User: The target is a DUF4258 domain-containing protein from Paenibacillaceae: MDHMKKYWSHELDCIRKGVNRQDGYQTTISPHYINDRFNNDSYADRVFSELDILWAISKGRIVEGYDSGENGRNGSNKGRNPEPERTIVGPAVSGDYCVVIVLMKTGTRFIVKTVFPADRDRYTKHIPTGGN

The starting design is a 93-residue minibinder: SDEKKYKKLERIVKDIFKLIKKLAKKAKGEVSEVQYLTLVIYALKEIIRTLEYALKKFKLTEKQRKKVEKVLKETEEIKKDYEKKLEEEKAKQ

Computed backbone of the complex, before any changes:
């Protein structure tokens, strides 16, 4: 378990390179996220822009990770996670913290699956304490 | 309804422009000028893609359509200006 966490810093660097299309890495934002902003009324109060997502990736850190065949971040109610996930907690441009879920599609291809506020104890414990 | 979607479009676009302004303050001393300009261009592309999506997928009134097209054109001009600034900044290196 701790051995996997050793690699999260490197994986985050790869995701960051993917944002800039560097060294063969590619990070994209799921079309489902873009479409949901218009088609799902539950998103009215939770809108983060792609800029917020990119800032959170650039300034955040991976705090959870799930590999293929494990239960996802929601536990056994998903059964099996078909693709590895990494959970990033980082600041939006506004300063509010958000959670960015990244699918590790291949060693060089990553997809931002979703973003939501870091407003549960599970995630807020990773927010740096300190003044602006 | 598409009226609700149009109102969300207006809010989303307005909010992204606000974030661009906030980024200018937040980026000082935190990222290079090249990285700052890159992030602004990315945000302008998001606005453009969002407006283009609305033109393709929403049932817009004539007034709404003209307003979306105007903002789209204005945003593209702003993006071109930032792309020129980015090229100039890269040339300093």
């Amino acid at each position: 378990m701790d051995h996997m966490k050793k690699y999260w810093s490197h994986e985050l660097d790869c995701i960051r390179k993917g944002v800039n299309r560097q060294d063969g890495y590619q990070t994209t934002i799921s079309p489902h996220y873009i479409n949901d902003r218009f088609n799902n009324d539950s998103y009215a109060d939770r809108v983060f822009s792609e800029l917020d997502i990119l800032w959170a990736i650039s300034k955040g850190r991976i705090v959870e990770g799930y590999d293929s065949g494990e239960n996802g971040r929601n536990g056994s109610n998903k059964g099996r996670n078909p693709e590895p996930e990494r959970t990033i907690v980082g600041p939006a441009v506004s300063g509010d913290y958000c959670v960015v879920i990244v699918l590790m599609k291949t060693g060089t291809r990553f997809i931002v699956k979703t973003v939501f506020p870091a407003d549960r104890d599970r995630y807020t414990k990773h927010i740096p304490t300190g003044g602006n | 309804s598409d009226e609700k979607k149009y109102k969300k479009l207006e809010r989303i676009v307005k909010d992204i422009f606000k974030l661009i302004k906030k980024l200018a303050k937040k980026a000082k001393g935190e990222v290079s000028e090249v990285q700052y300009l890159t992030l602004v261009i990315y945000a302008l592309k998001e606005i453009i893609r969002t407006l283009e999506y609305a033109l393709k997928k929403f049932k817009l009134t004539e007034k709404q359509r003209k307003k979306v097209e105007k903002v789209l054109k204005e945003t593209e001009e702003i993006k071109k200006d930032y792309e020129k600034k980015l090229e100039e900044e890269k040339a300093k290196q």

How does it sit on the target?

Expert: Every structure and outcome here is a computed prediction, with no binding measurements behind it. The binder lays two helices against the target. Its K8, L9, I12, T50, Y53 and F58 gather around target F38, while its L19, L23, L39, Y42 and A43 cover a hydrophobic patch of target L51, L54, W55 and V93. Between these areas, binder E46 and R49 form salt bridges with target R37 and E50, respectively.

User: Binder E46, on helix 2, also touches target S49 and E50, hydrogen bonding to the latter's backbone despite their like charges. Does the binder attach better after E46K?

Expert: No, it is predicted to attach far less well. No reliable pose emerges, so the new contacts are unknown. Lysine might seem to suit target E50, but it probably trades the bridge to target R37 for repulsion. The start remains the incumbent, the best design so far, on which the next variant is built.

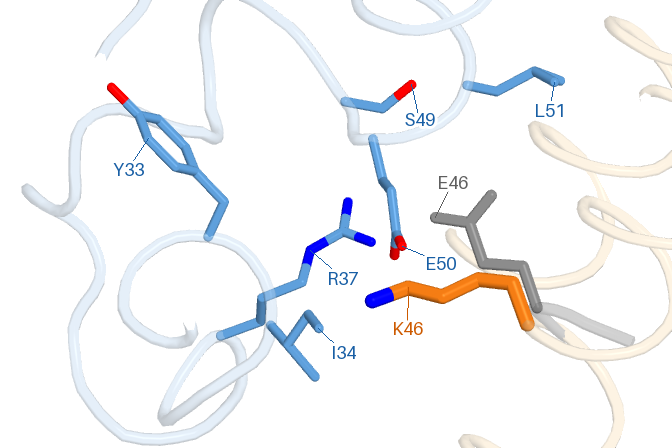
E46K is shown with target R37, S49 and E50, with the old side chain gray, the new one orange and target residues blue. The close-ups each come from a single predicted structure, whose polar contacts are dashed; a bond that most other predictions lack is treated as absent in the text.

User: Binder Y53, on helix 2, rests against target N35 and F38 and hydrogen bonds to N35. Would Y53W be a step backward?

Expert: No, the prediction is more like standing still. Tryptophan touches both residues without the hydrogen bond, which suggests that bond contributes little.

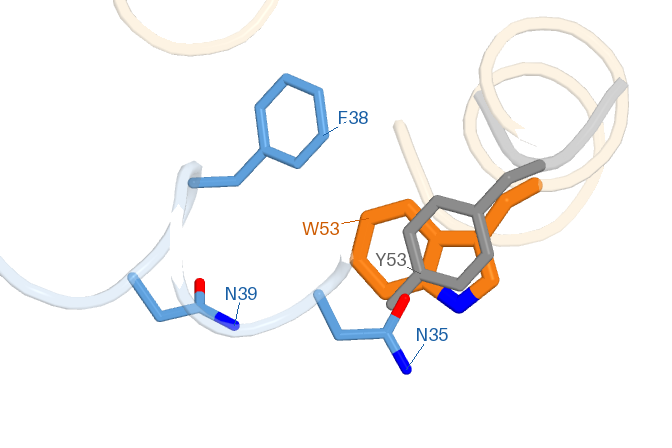
Y53W is shown with target N35, F38 and N39.

User: Binder A43, on helix 2, sits against target L51. In what direction, if any, would A43Q move binding?

Expert: Steeply downward, in the model. Glutamine still touches target L51 and hydrogen bonds to its backbone. Some contacts form elsewhere, but binder L23 and V31 lose target W55, and binder K22 loses target V93. The longer side chain likely wedges the surfaces apart.

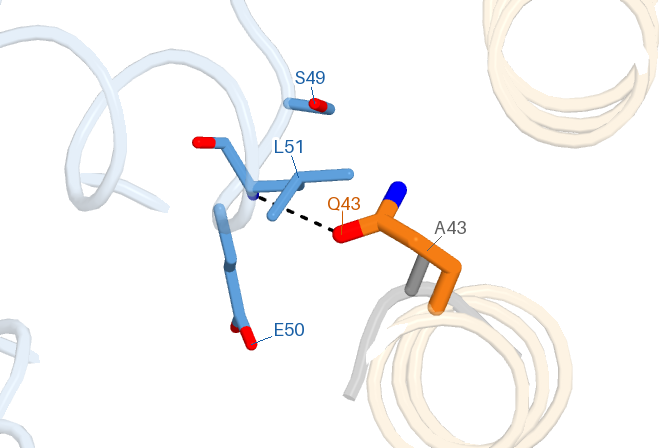
A43Q is shown with target S49, E50 and L51.

User: Binder K4, on helix 1, has no lasting contact with the target. Assess whether K4R damages binding.

Expert: It doesn't; predicted binding is stable. Arginine forms a salt bridge with target D41, but at the rim of the interface, water may screen such a pair too well for it to help. The replacement is not kept.

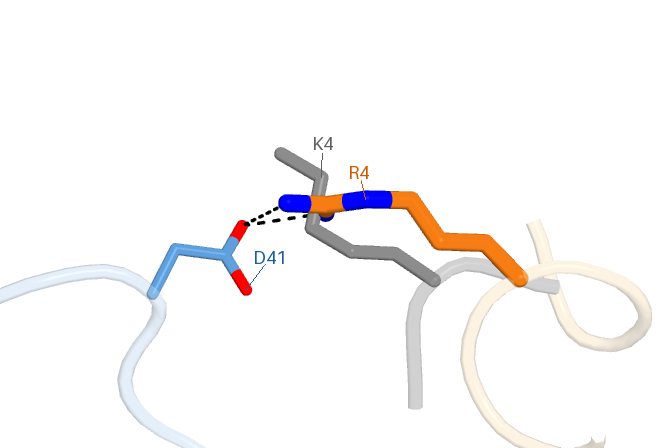
K4R is shown with target D41.

User: Binder L23, on helix 1, nestles against target L51 and W55. Does L23Q make the binder attach better?

Expert: No, it is expected to attach less well. Glutamine only grazes target W55. Binder K22 and K26 also lose target V93, and the salt bridge from binder E30 to target K59 disappears. A polar amide is probably a poor cover for this hydrophobic patch.

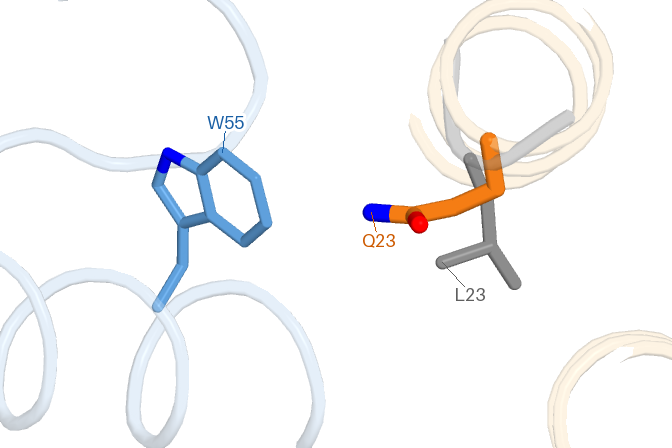
L23Q is shown with target W55, with the old binder laid onto the new pose.

User: One turn away, binder L19 touches target V93. Would L19D set the binder back?

Expert: No, computed binding stands about still. Aspartate keeps the contact with target V93, although it lies near the like charge of target D52. The contacts don't explain why this is tolerated.

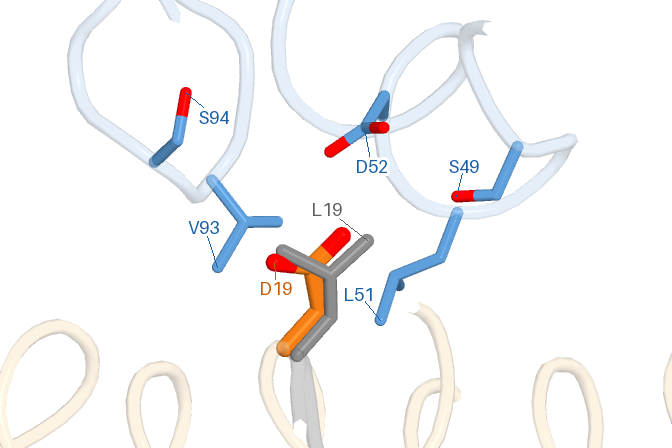
L19D is shown with target L51, D52 and V93.

User: Back to binder Y53, which meets target N35 and F38. Which way, if any, would Y53E move binding?

Expert: Neither way; predicted binding stays put. Glutamate touches target F38 but loses N35, and binder E46 slips off target S49. Apparently position 53 needs neither its ring nor its hydrogen bond.

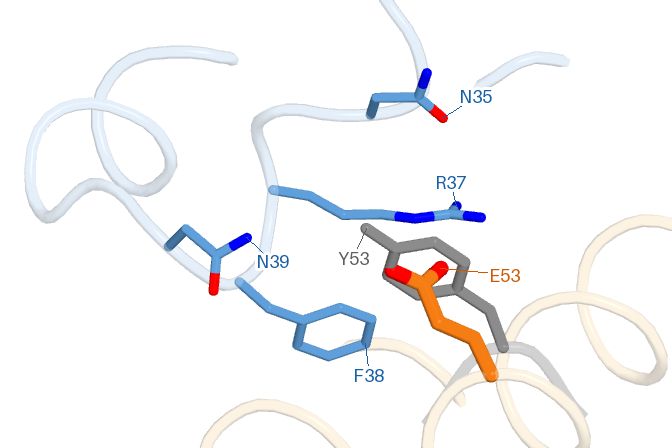
Y53E is shown with target N35, R37, F38 and N39.

User: Assess whether L23W, replacing the binder leucine against target L51 and W55, damages binding.

Expert: It doesn't; modelled binding holds steady. Tryptophan keeps both contacts and reaches target V93, while binder L19 gains target L51. The patch seems to accept a large hydrophobic group, but the added contacts bring no clear benefit, so the start is still the incumbent.

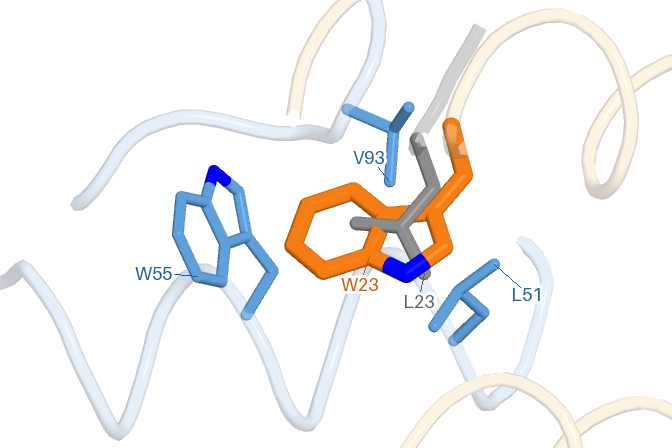
L23W is shown with target L51, W55 and V93.

User: A43F puts a ring where the binder's alanine meets target L51. Does it attach better than before?

Expert: No, far less well by prediction, and the model finds no dependable placement for the binder. Since polar glutamine and nonpolar phenylalanine both fare badly, size is the likely problem.

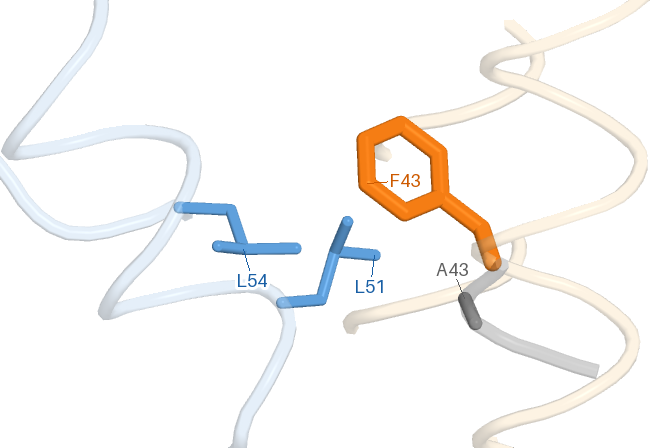
A43F is shown with target L51 and L54.

User: Binder K22, on helix 1, lies along target V93 and hydrogen bonds to the backbone of target S94. Would K22N be a step backward?

Expert: Yes, predicted binding worsens. Asparagine makes no persistent target contact, and binder Y53 no longer rests against target N35. The shorter side chain probably cannot reach the target loop that lysine does, and the lost charge may also matter.

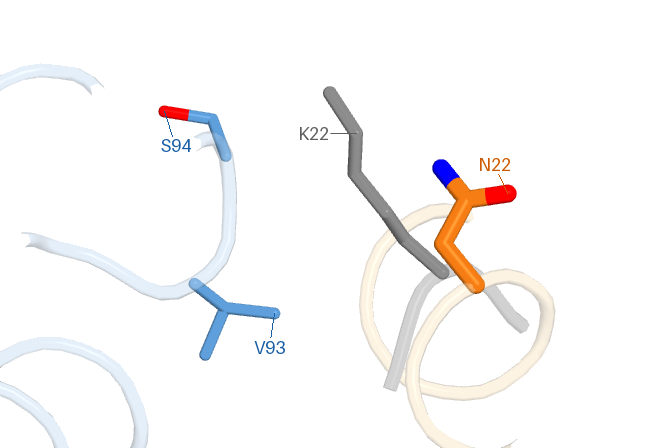
K22N is shown with target V93 and S94.

User: In what direction would binding move with A43Y, again replacing the binder alanine beside target L51?

Expert: Sharply downward, the model predicts, with no trustworthy pose to inspect. Tyrosine reinforces the inference that helix 2 approaches the target too closely here to fit a bulky side chain.

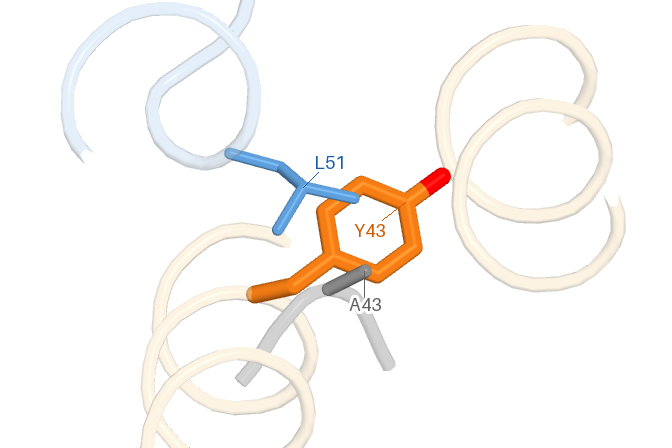
A43Y is shown with target L51.

User: Assess whether L23F harms binding where the binder's leucine touches target L51 and W55.

Expert: It doesn't; predicted binding improves, and this variant becomes the incumbent. Phenylalanine spans target L51, W55 and V93. Binder L19 gains target L51 and binder Y53 gains target I34, though binder L39 loses target W55. Tryptophan reaches the same patch residues without a gain, so the advantage may lie in how the smaller ring fits.

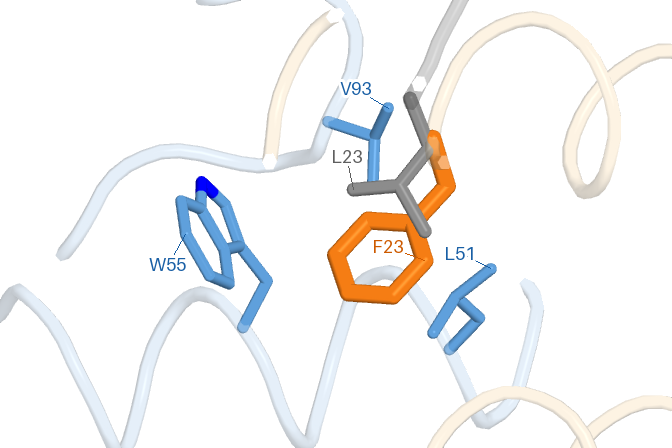
L23F is shown with target L51, W55 and V93.

User: With L23F carried forward, binder K22 still touches target V93. Does K22R improve attachment?

Expert: No, it is computed to attach about as before. Arginine also lies against target V93. Unlike asparagine, it preserves length and positive charge, which may be all this position needs. Lysine stays.

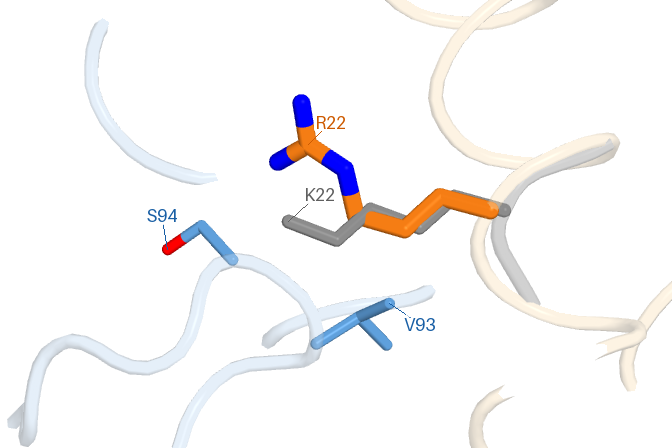
K22R is shown with target V93 and S94.

User: Binder L19 now touches both target L51 and V93. Would L19Q lose ground?

Expert: No, it is predicted to stand still. Glutamine keeps target L51 and hydrogen bonds to target S49 and D52, while both it and binder K22 lose target V93. The polar gains may offset the lost packing, or, as aspartate also suggests, the position may simply be permissive.

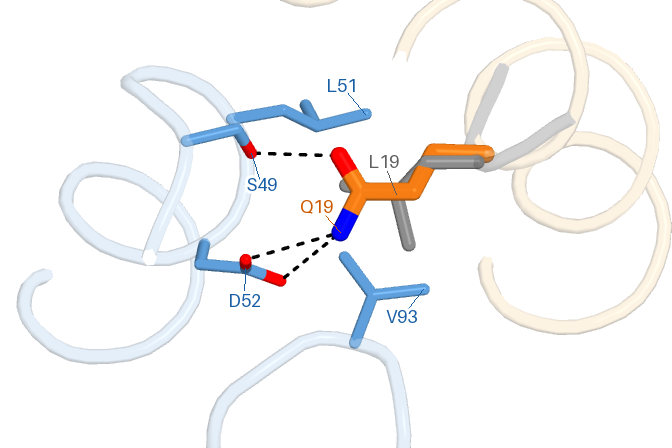
L19Q is shown with target S49, L51, D52 and V93.

User: Binder K45, on helix 2, has no consistent partner on the target. Where, if anywhere, would K45E move binding?

Expert: Upward, by prediction, making L23F+K45E the incumbent. Glutamate forms a salt bridge with target R21. Binder T38 settles against target N20 and R21, and binder Y42 also meets R21, while losing a hydrogen bond to the backbone of target V19. Reversing the charge probably attracts an arginine that lysine repels, bringing its loop against helix 2.

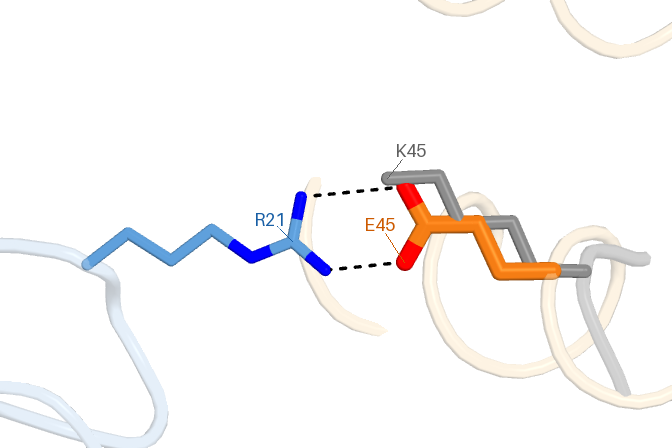
K45E is shown with target R21.

User: In this incumbent, binder K8 on helix 1 touches target F38 and hydrogen bonds to the backbone of target R37. Assess whether K8M damages binding.

Expert: It doesn't; binding is expected to be stable. Methionine keeps the contact with target F38 and gives up the hydrogen bond, suggesting that a long nonpolar chain serves about as well. The incumbent is unchanged.

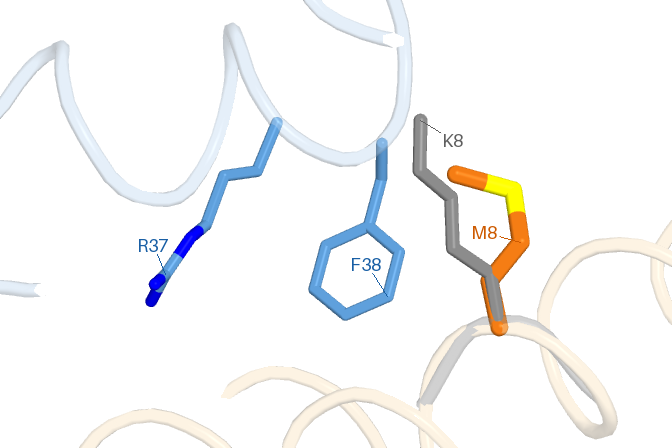
K8M is shown with target R37 and F38.

User: Binder Y42, on helix 2, now touches target V19, R21 and L54 and hydrogen bonds to the backbone of target T27. Does the binder attach better after Y42R?

Expert: Yes, it is predicted to attach better, and the replacement is kept. Arginine hydrogen bonds to the backbones of target G18, V19 and T27, forms a salt bridge with target E50, and still lies against target R21 and L54. Its charged tip can donate hydrogen bonds in several directions, which, with the bridge, likely outweighs the nearby positive charge of target R21.

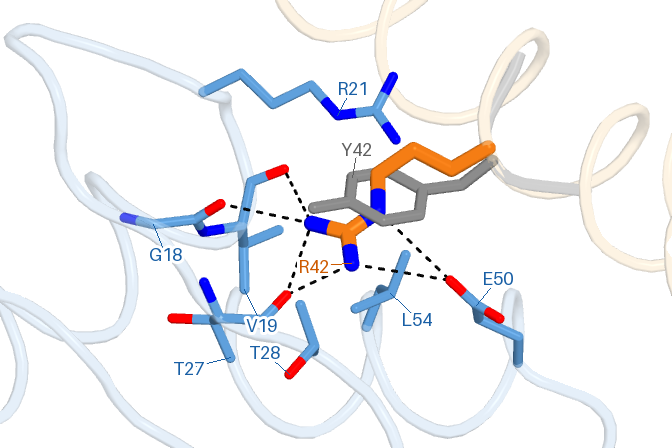
Y42R is shown with target G18, V19, R21, T27, E50 and L54.

User: Which design is best overall?

Expert: L23F+K45E+Y42R, which is predicted to bind far better than the start and has a confidently modelled interface. Its sequence is: SDEKKYKKLERIVKDIFKLIKKFAKKAKGEVSEVQYLTLVIRALEEIIRTLEYALKKFKLTEKQRKKVEKVLKETEEIKKDYEKKLEEEKAKQ

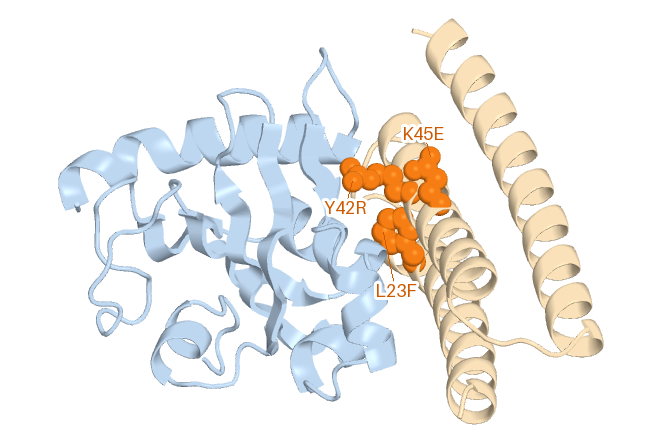
The whole final complex is shown with the target pale blue, the binder pale orange and the side chains of L23F+K45E+Y42R as orange spheres.

User: What does this target want from a binder?

Expert: On binder helix 2, the predictions favor a small residue at 43 against target L51, and glutamate at 46 facing target R37. They also favor glutamate at 45 for target R21, and arginine at 42 for target E50 and the backbone around G18, V19 and T27. That arginine is seen only alongside binder E45, so its benefit may depend on it.

On binder helix 1, they favor a hydrophobic side chain at 23 over target L51, W55 and V93, with phenylalanine ahead of leucine and tryptophan, and a long, positive one at 22. The binder's cluster around target F38 persists, though positions 8 and 53 within it tolerate the replacements tried, as do 4 and 19 elsewhere. An extra salt bridge or hydrogen bond does not by itself improve predicted binding.

The predictions argue against glutamine at binder position 23 and asparagine at 22, and most strongly against bulk at 43 or a charge reversal at 46.